# A Helical Minibinder on a Polymerase Nucleotidyl Transferase Domain

The starting design is an 80-residue minibinder that lays its first helix across a polymerase nucleotidyl transferase domain-containing protein from Brevundimonas. Every structure here is a computer model, and every gain, loss or tie is calculated rather than measured.

Target sequence: MDRPQTLLDQALAAVREERPTARALGVELIGIVGSVARGEARADSDVDIVYDVVGRPTLFDLGAIVVELEDRLGRPVDLIGREAMKPDRWAYMGRDLVVA

Starting binder: MRWRREFKAFLKLMVKEFRNNTMSKGEPEKYFQEFYEEFPDHVPDLEEIIREVKYDAVDEEEKEILRIFREFIKQMPEKQ

Modelled complex:
């Protein structure tokens, strides 16, 4: 590696690494949105990660996924359910989506 | 303390679900019951963890969920 990874690079890698575990719980991790996806993250920015429900995850399952992603990234993670989002909100937020 | 972090994440997700109106009004107790049944050995720590959750920006919906959870804990038998 001849240059430092960006936060976006790290977030994409974390999503890819967690994806098999999340999928086993019925959660499909999709990608990154928000300030990290736009390259505008500050030192205190959360990492906004989008998911779909593909099984029957409990809220505990989602909480465990959050913690694992936070451990991988060393910063707070916000899981955003695409299917629960109102269509006009997703049309706006989804413009920034970087698919892992 | 990984379990404590997982429970804090669960609380934040539950508040978000309640705020987004994706849970019915009776549903917070169901999620607490499911947690209690899955992790019975961790129940003695719940009151301490609730106190650690910050209230600086808590709105009325978040306060209501935490109130419901505190009442739920009072009804549960001790695990020790």
């Amino acid at each position: 590696m001849d240059r430092p990874q960006t936060l976006l690079d790290q977030a994409l890698a974390a999503v890819r690494e967690e994806r098999p575990t999340a999928r086993a719980l019925g959660v499909e991790l999709i990608g990154i949105v928000g300030s990290v996806a736009r390259g505008e993250a500050r030192a205190d920015s959360d990492v906004d990660i989008v998911y779909d429900v593909v099984g029957r995850p409990t809220l505990f399952d989602l909480g465990a996924i959050v913690v694992e992603l936070e451990d991988r990234l060393g910063r707070p993670v916000d899981l955003i359910g695409r299917e629960a989002m109102k269509p006009d909100r997703w049309a706006y937020m989804g413009r920034d989506l970087v698919v892992a | 303390m990984r379990w404590r972090r997982e429970f804090k994440a669960f609380l934040k997700l539950m508040v978000k679900e309640f705020r987004n109106n994706t849970m019915s009004k009776g549903e917070p107790e169901k999620y607490f019951q499911e947690f209690y049944e899955e992790f019975p050995d961790h129940v003695p720590d719940l009151e301490e963890i609730i106190r650690e959750v910050k209230y600086d920006a808590v709105d009325e919906e978040e306060k209501e969920i935490l109130r419901i959870f505190r009442e739920f804990i009072k009804q549960m038998p001790e695990k020790q």

Along helix 1 of the binder, R2 and R5 form salt bridges with a group of target acids, E68, E70 and D71. The binder's E6, A9, F10, L13, M14 and E17 cover a nonpolar stretch from target L59 to V67, while its K16 pairs with target D78 and hydrogen-bonds to the backbone of L79. Binder Y31, F35 and F39, in and beyond helix 2, close around target L59 and F60.

Each round mutates the current lead, the best design so far, and is judged against it. All mutations are in the binder.

## Round 1: E6I and T22L

E6, in helix 1, lies against target A64 and V67, and the loop residue T22 grazes target A84. With E6I and T22L, the design comes out ahead in the prediction and becomes the current lead.

I6 adds target G63 to the old contacts, and L22 settles onto A84. Both put hydrocarbon against a nonpolar surface, so either could be responsible.

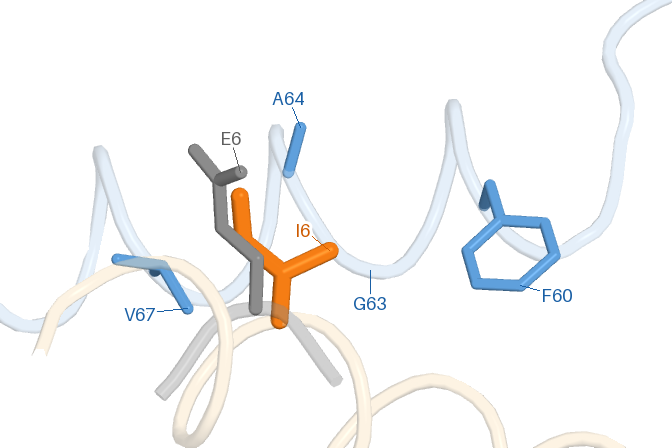
E6I, with the old side chain in gray, the new one in orange, and target F60, G63, A64 and V67 in blue. These views use one predicted model apiece and draw its polar contacts as dashes; the description keeps to bonds found in a majority of the models.

## Round 2: R5K and N20I

R5 rests on target V67 and forms salt bridges with E70 and D71. N20, at the end of helix 1, only brushes target R89. The prediction puts R5K with N20I far behind, and both are dropped.

The variant has no reliable docked position. Lysine keeps the charge but lacks arginine's broad guanidinium group, which may be needed to engage the acids. N20I could also be at fault.

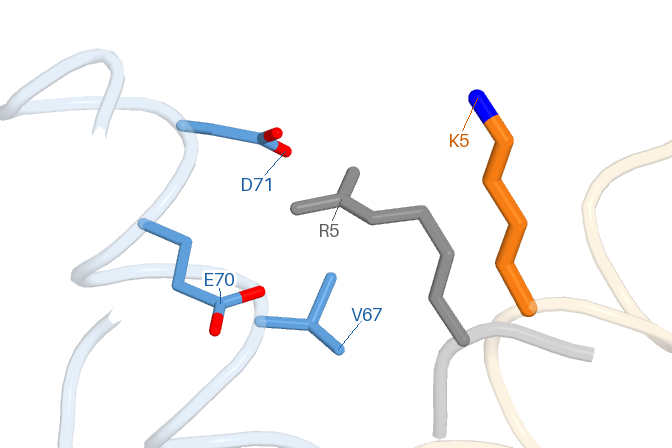
R5K laid onto the earlier design's pose, beside target V67, E70 and D71.

## Round 3: R5Y and E34Q

R5Y again replaces the arginine beside target V67, E70 and D71, while E34Q alters a helix 2 residue that skims target F60. This pair comes out far behind and is discarded.

The model again cannot place the binder with confidence. Tyrosine cannot form salt bridges, and the loss of R5 is the common thread with round 2, although neither round tests it alone.

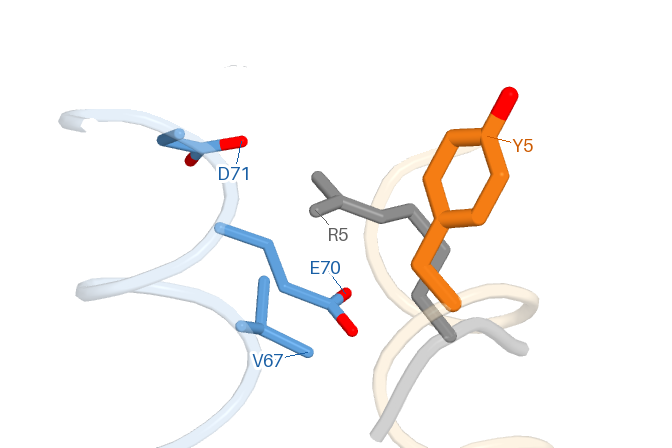
R5Y near target V67, E70 and D71.

## Round 4: L13I and E17H

In helix 1, L13 sits on target L62, and E17 now makes only glancing contact with target L59. L13I and E17H come out about level in the prediction, so the current lead stands.

I13 still meets L62, and H17 rests on L59. An aliphatic side chain of the same size seems acceptable at 13, and the added contact at 17 brings no net benefit here.

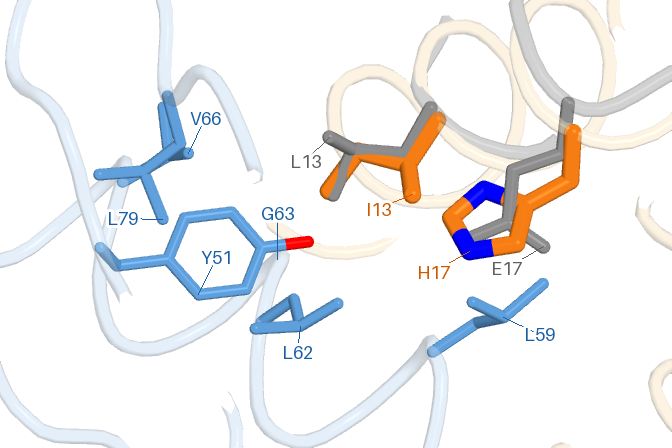
L13I and E17H among target residues including L59, L62 and V66.

## Round 5: F7Y and F10V

Both phenylalanines belong to helix 1: F7 touches target F60, and F10 touches L59 and F60. The prediction barely separates F7Y with F10V from the current lead, and neither is kept.

Y7 and V10 retain the same partners. Position 10 apparently needs no aromatic ring, at least when tyrosine occupies 7.

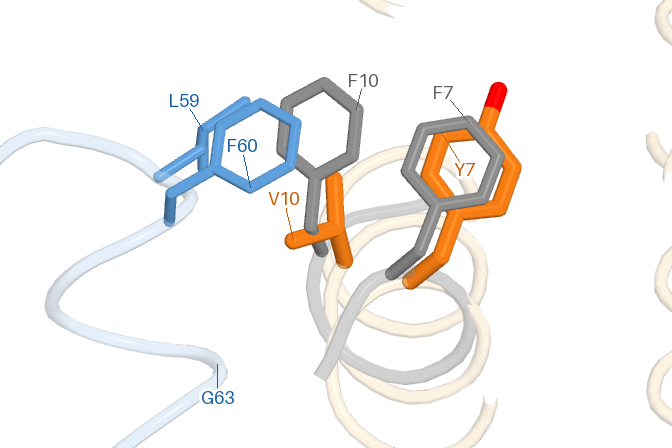
F10V and F7Y beside target L59, F60 and G63.

## Round 6: E17F and F35I

E17 scarcely reaches target L59, while F35, in helix 2, leans on target F60. Together, E17F and F35I come out ahead and are carried forward.

F17 packs against L59, and binder Y31 gains a hydrogen bond to that residue's backbone. I35 has no consistent target contact in this model. Replacing a charge with a nonpolar ring beside a leucine is a plausible source of the gain, but the effects cannot be separated.

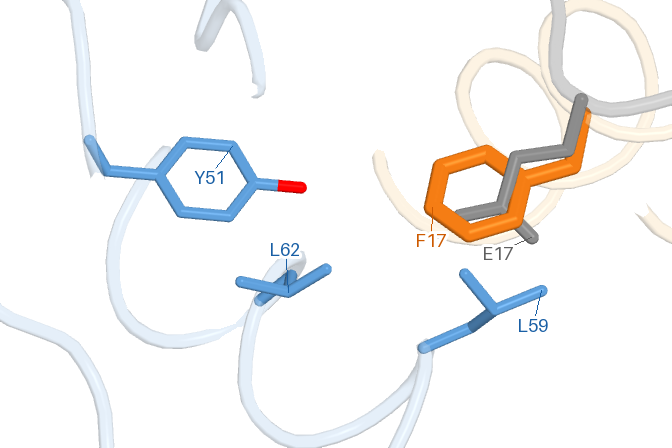
E17F with target Y51, L59 and L62.

## Round 7: Y31E and L46M

Y31, in helix 2, touches target L59 and hydrogen-bonds to its backbone. L46, in helix 3, has no lasting contact with the target. The prediction places Y31E with L46M ahead, making this the current lead.

E31 keeps the packing but loses the hydrogen bond, and M46 stays off the interface. The contacts do not explain the improvement.

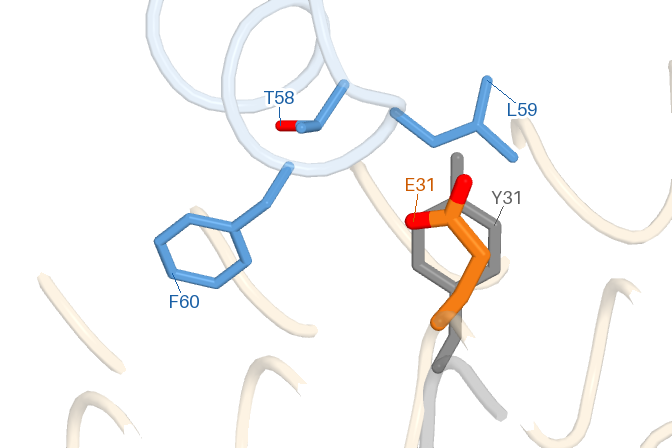
Y31E next to target T58, L59 and F60.

## Round 8: I6M and I35M

In the current lead, I6 covers target F60, G63, A64 and V67, and I35 now touches F60. With I6M and I35M, the design falls behind in the prediction and is set aside.

M35 still reaches F60, but M6 misses G63, and binder F7 loses its hold on F60. Compact, branched isoleucine may fit the shallow surface around the glycine better than flexible methionine does.

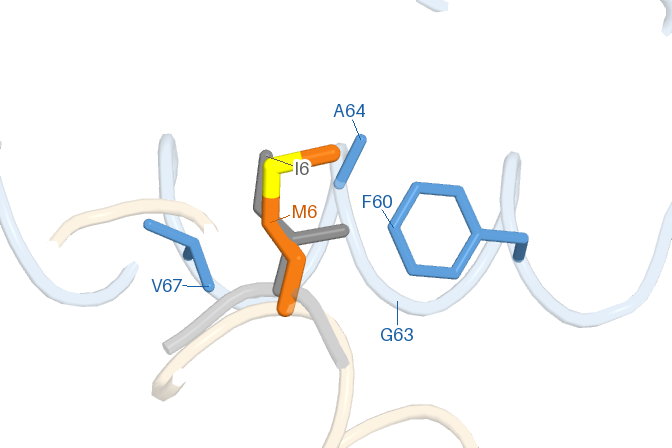
I6M over target F60, G63, A64 and V67.

## Round 9: F17M and L22F

F17 lies on target L59, and L22 on target A84. F17M with L22F comes out roughly even, leaving the current lead in place.

M17 maintains the L59 contact, while F22 spreads across target E83 and A84. Both positions appear to accept more than one sizeable nonpolar side chain.

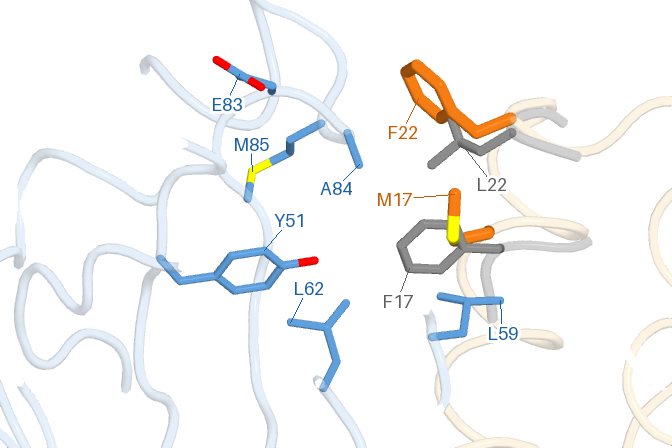
L22F and F17M with target residues including L59, E83 and A84.

## Round 10: N21G and F39L

Both mutations fall in loops. N21 makes no regular target contact, whereas F39 rests on target F60. N21G with F39L comes out behind and is not retained.

Neither new residue holds a target contact. Binder K16 also loses its links to target D78 and L79, and binder E31 leaves L59. Such scattered losses suggest that the binder shifts, perhaps because the F39 ring is gone or because glycine loosens the loop.

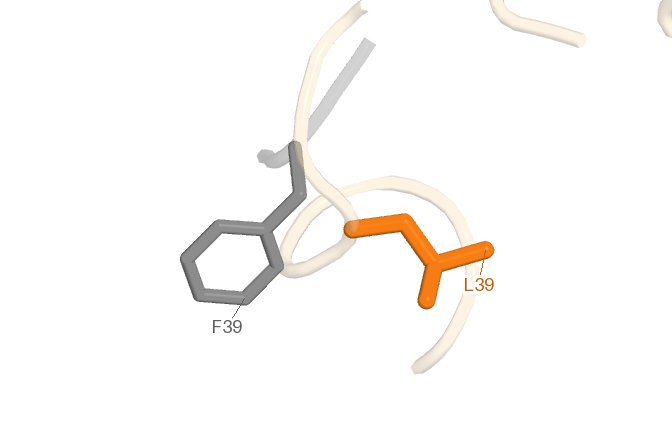
F39L with the old binder laid onto the new pose, and no target residue close enough to be drawn.

## Round 11: L13W and I35Y

L13 meets target L62, and I35 meets target F60. For L13W with I35Y, the prediction comes out far behind, and the current lead is unchanged.

No dependable pose emerges. Tryptophan may be too bulky for a site that accepts leucine and isoleucine, though the tyrosine at 35 could contribute.

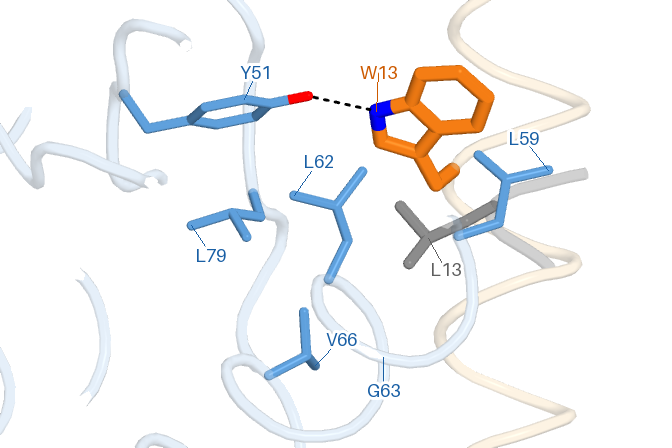
L13W amid target residues including L59, L62 and V66.

## Round 12: F17A and M23R

F17 and the loop residue M23 both press on target L59. Their replacement through F17A and M23R leaves the design behind in the prediction, so neither is adopted.

A17 and R23 make no steady target contact, and binder K16 loses its hydrogen bond to the target L79 backbone. Alanine is probably too short to cover L59, and charged arginine a poor partner for it.

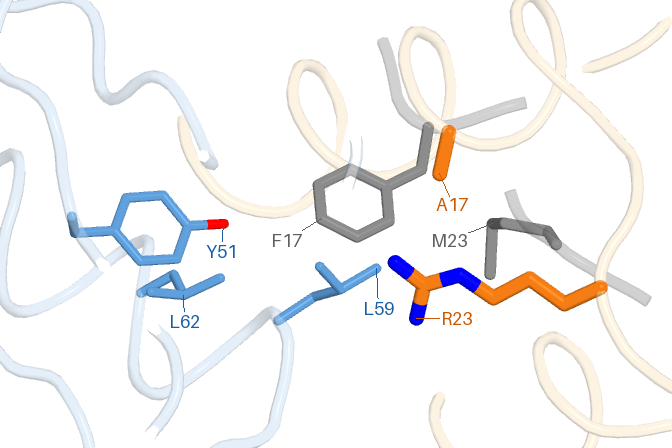
F17A and M23R near target Y51, L59 and L62.

## Round 13: K16R and E31D

K16 engages target D78 and the L79 backbone, while E31 packs on target L59. Although both mutations preserve charge, K16R with E31D comes out far behind and is dropped.

R16 keeps both polar interactions, but the shorter D31 hardly reaches L59. Lost reach may matter, as may aspartate's weaker tendency to form helix. The small contact change does not account for so large a setback, and K16R cannot be cleared.

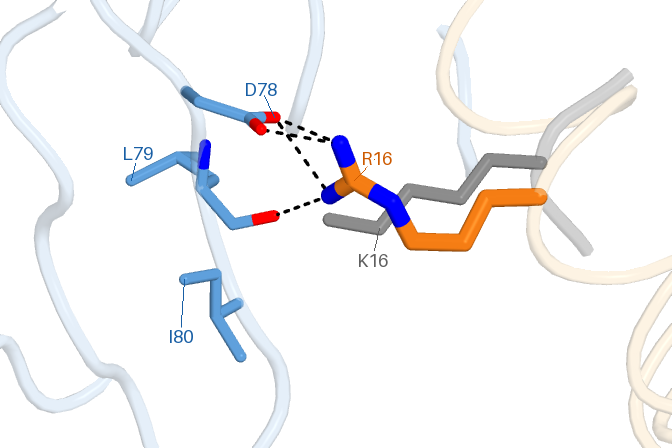
K16R beside target D78, L79 and I80.

## Round 14: I35L and F39L

I35 and F39 share target F60 as a partner. The variant carrying I35L and F39L trails in the prediction and goes no further.

L35 moves to target L59, and L39 loses contact. Binder E38 picks up target T58 and the L59 backbone, but binder F17 and E31 leave L59, and binder L22 leaves A84. As in round 10, F39L accompanies a rearranged interface, suggesting that the ring helps seat the binder.

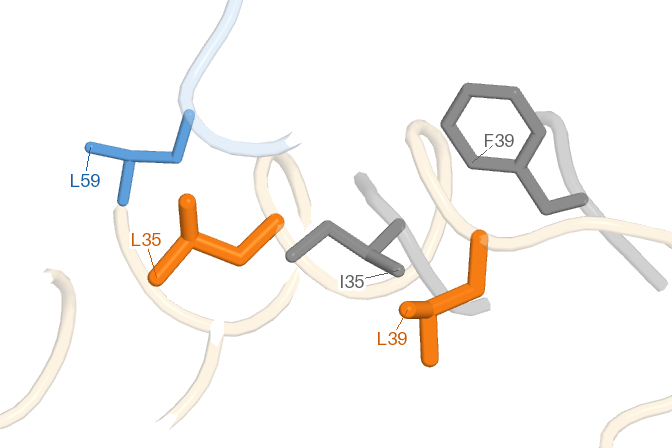
I35L and F39L near target L59, with the old binder laid onto the new pose.

## Round 15: R2Q and E31H

R2, at the start of helix 1, touches target V67 and forms salt bridges with E68 and D71. E31 lies on target L59. R2Q with E31H comes out ahead in the prediction and takes over as the current lead.

Q2 only grazes V67 and D71, while H31 preserves the L59 contact. The R2 salt bridges thus appear dispensable in this setting. The contacts leave the gain unexplained, and simple removal of charge at 31 is a doubtful account, since glutamate arrived there in an improved design.

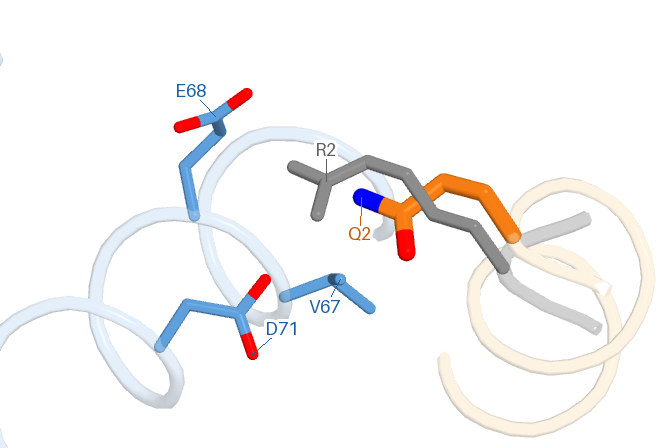
R2Q alongside target V67, E68 and D71.

## Round 16: I35V and E37P

In helix 2, I35 contacts target F60, and E37 has no stable target partner. The prediction leaves I35V with E37P far behind, and both are rejected.

The binder cannot be docked with confidence. Proline lacks the backbone NH used in helical hydrogen bonding and may distort helix 2, while the smaller valine may also pack less well.

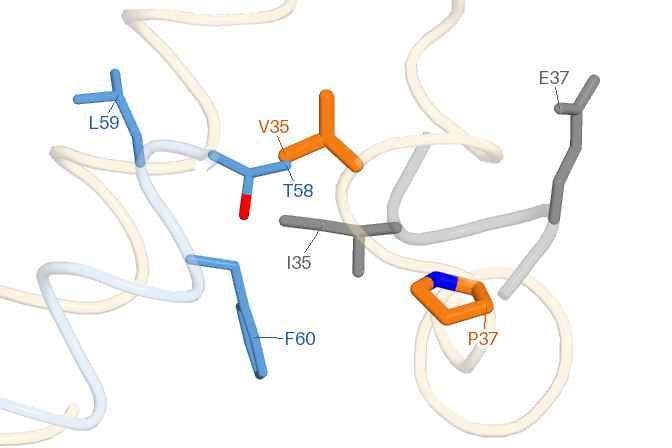
I35V and E37P laid onto the earlier design's pose, near target T58, L59 and F60.

## The final design

The best design overall comes from round 15 and carries R2Q, E6I, E17F, T22L, Y31H, F35I and L46M. It comes out far ahead of the start in the prediction, with a confidently modelled interface.

Final binder: MQWRRIFKAFLKLMVKFFRNNLMSKGEPEKHFQEIYEEFPDHVPDMEEIIREVKYDAVDEEEKEILRIFREFIKQMPEKQ

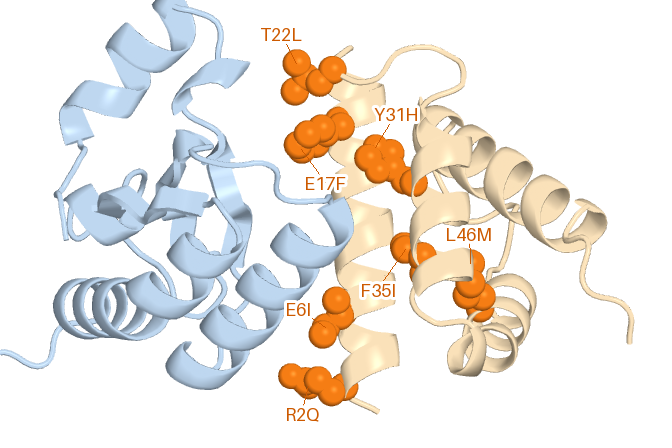
The final complex, with the target in pale blue, the binder in pale orange, and side chains that differ from the start as orange spheres.

## What this target wants

The predictions favor a largely nonpolar face around target L59 and F60. Binder F10, M14, F17 and H31 cover L59, while W3, I6, F7, F10, I35 and F39 surround F60. Binder I6 and A9 lie over the surface around target G63, L13 meets L62, and L22 reaches A84. Polar anchors flank this face: binder R5 pairs with target D71, and K16 with D78 and the L79 backbone.

Because the mutations came in pairs, individual preferences remain inferences. The models favor keeping arginine at 5, lysine at 16, isoleucine at 6 and 35, and phenylalanine at 39. Position 13 suits leucine or isoleucine, 17 and 22 suit sizeable nonpolar residues, and 31 appears to need enough reach to touch L59. Positions 7 and 10 allow some variation, and 2 need not be charged.

The predictions argue against replacing R5, crowding 13 with tryptophan, shrinking 17 to alanine or 31 to aspartate, putting arginine at 23, trading F39 for leucine, and introducing proline into helix 2.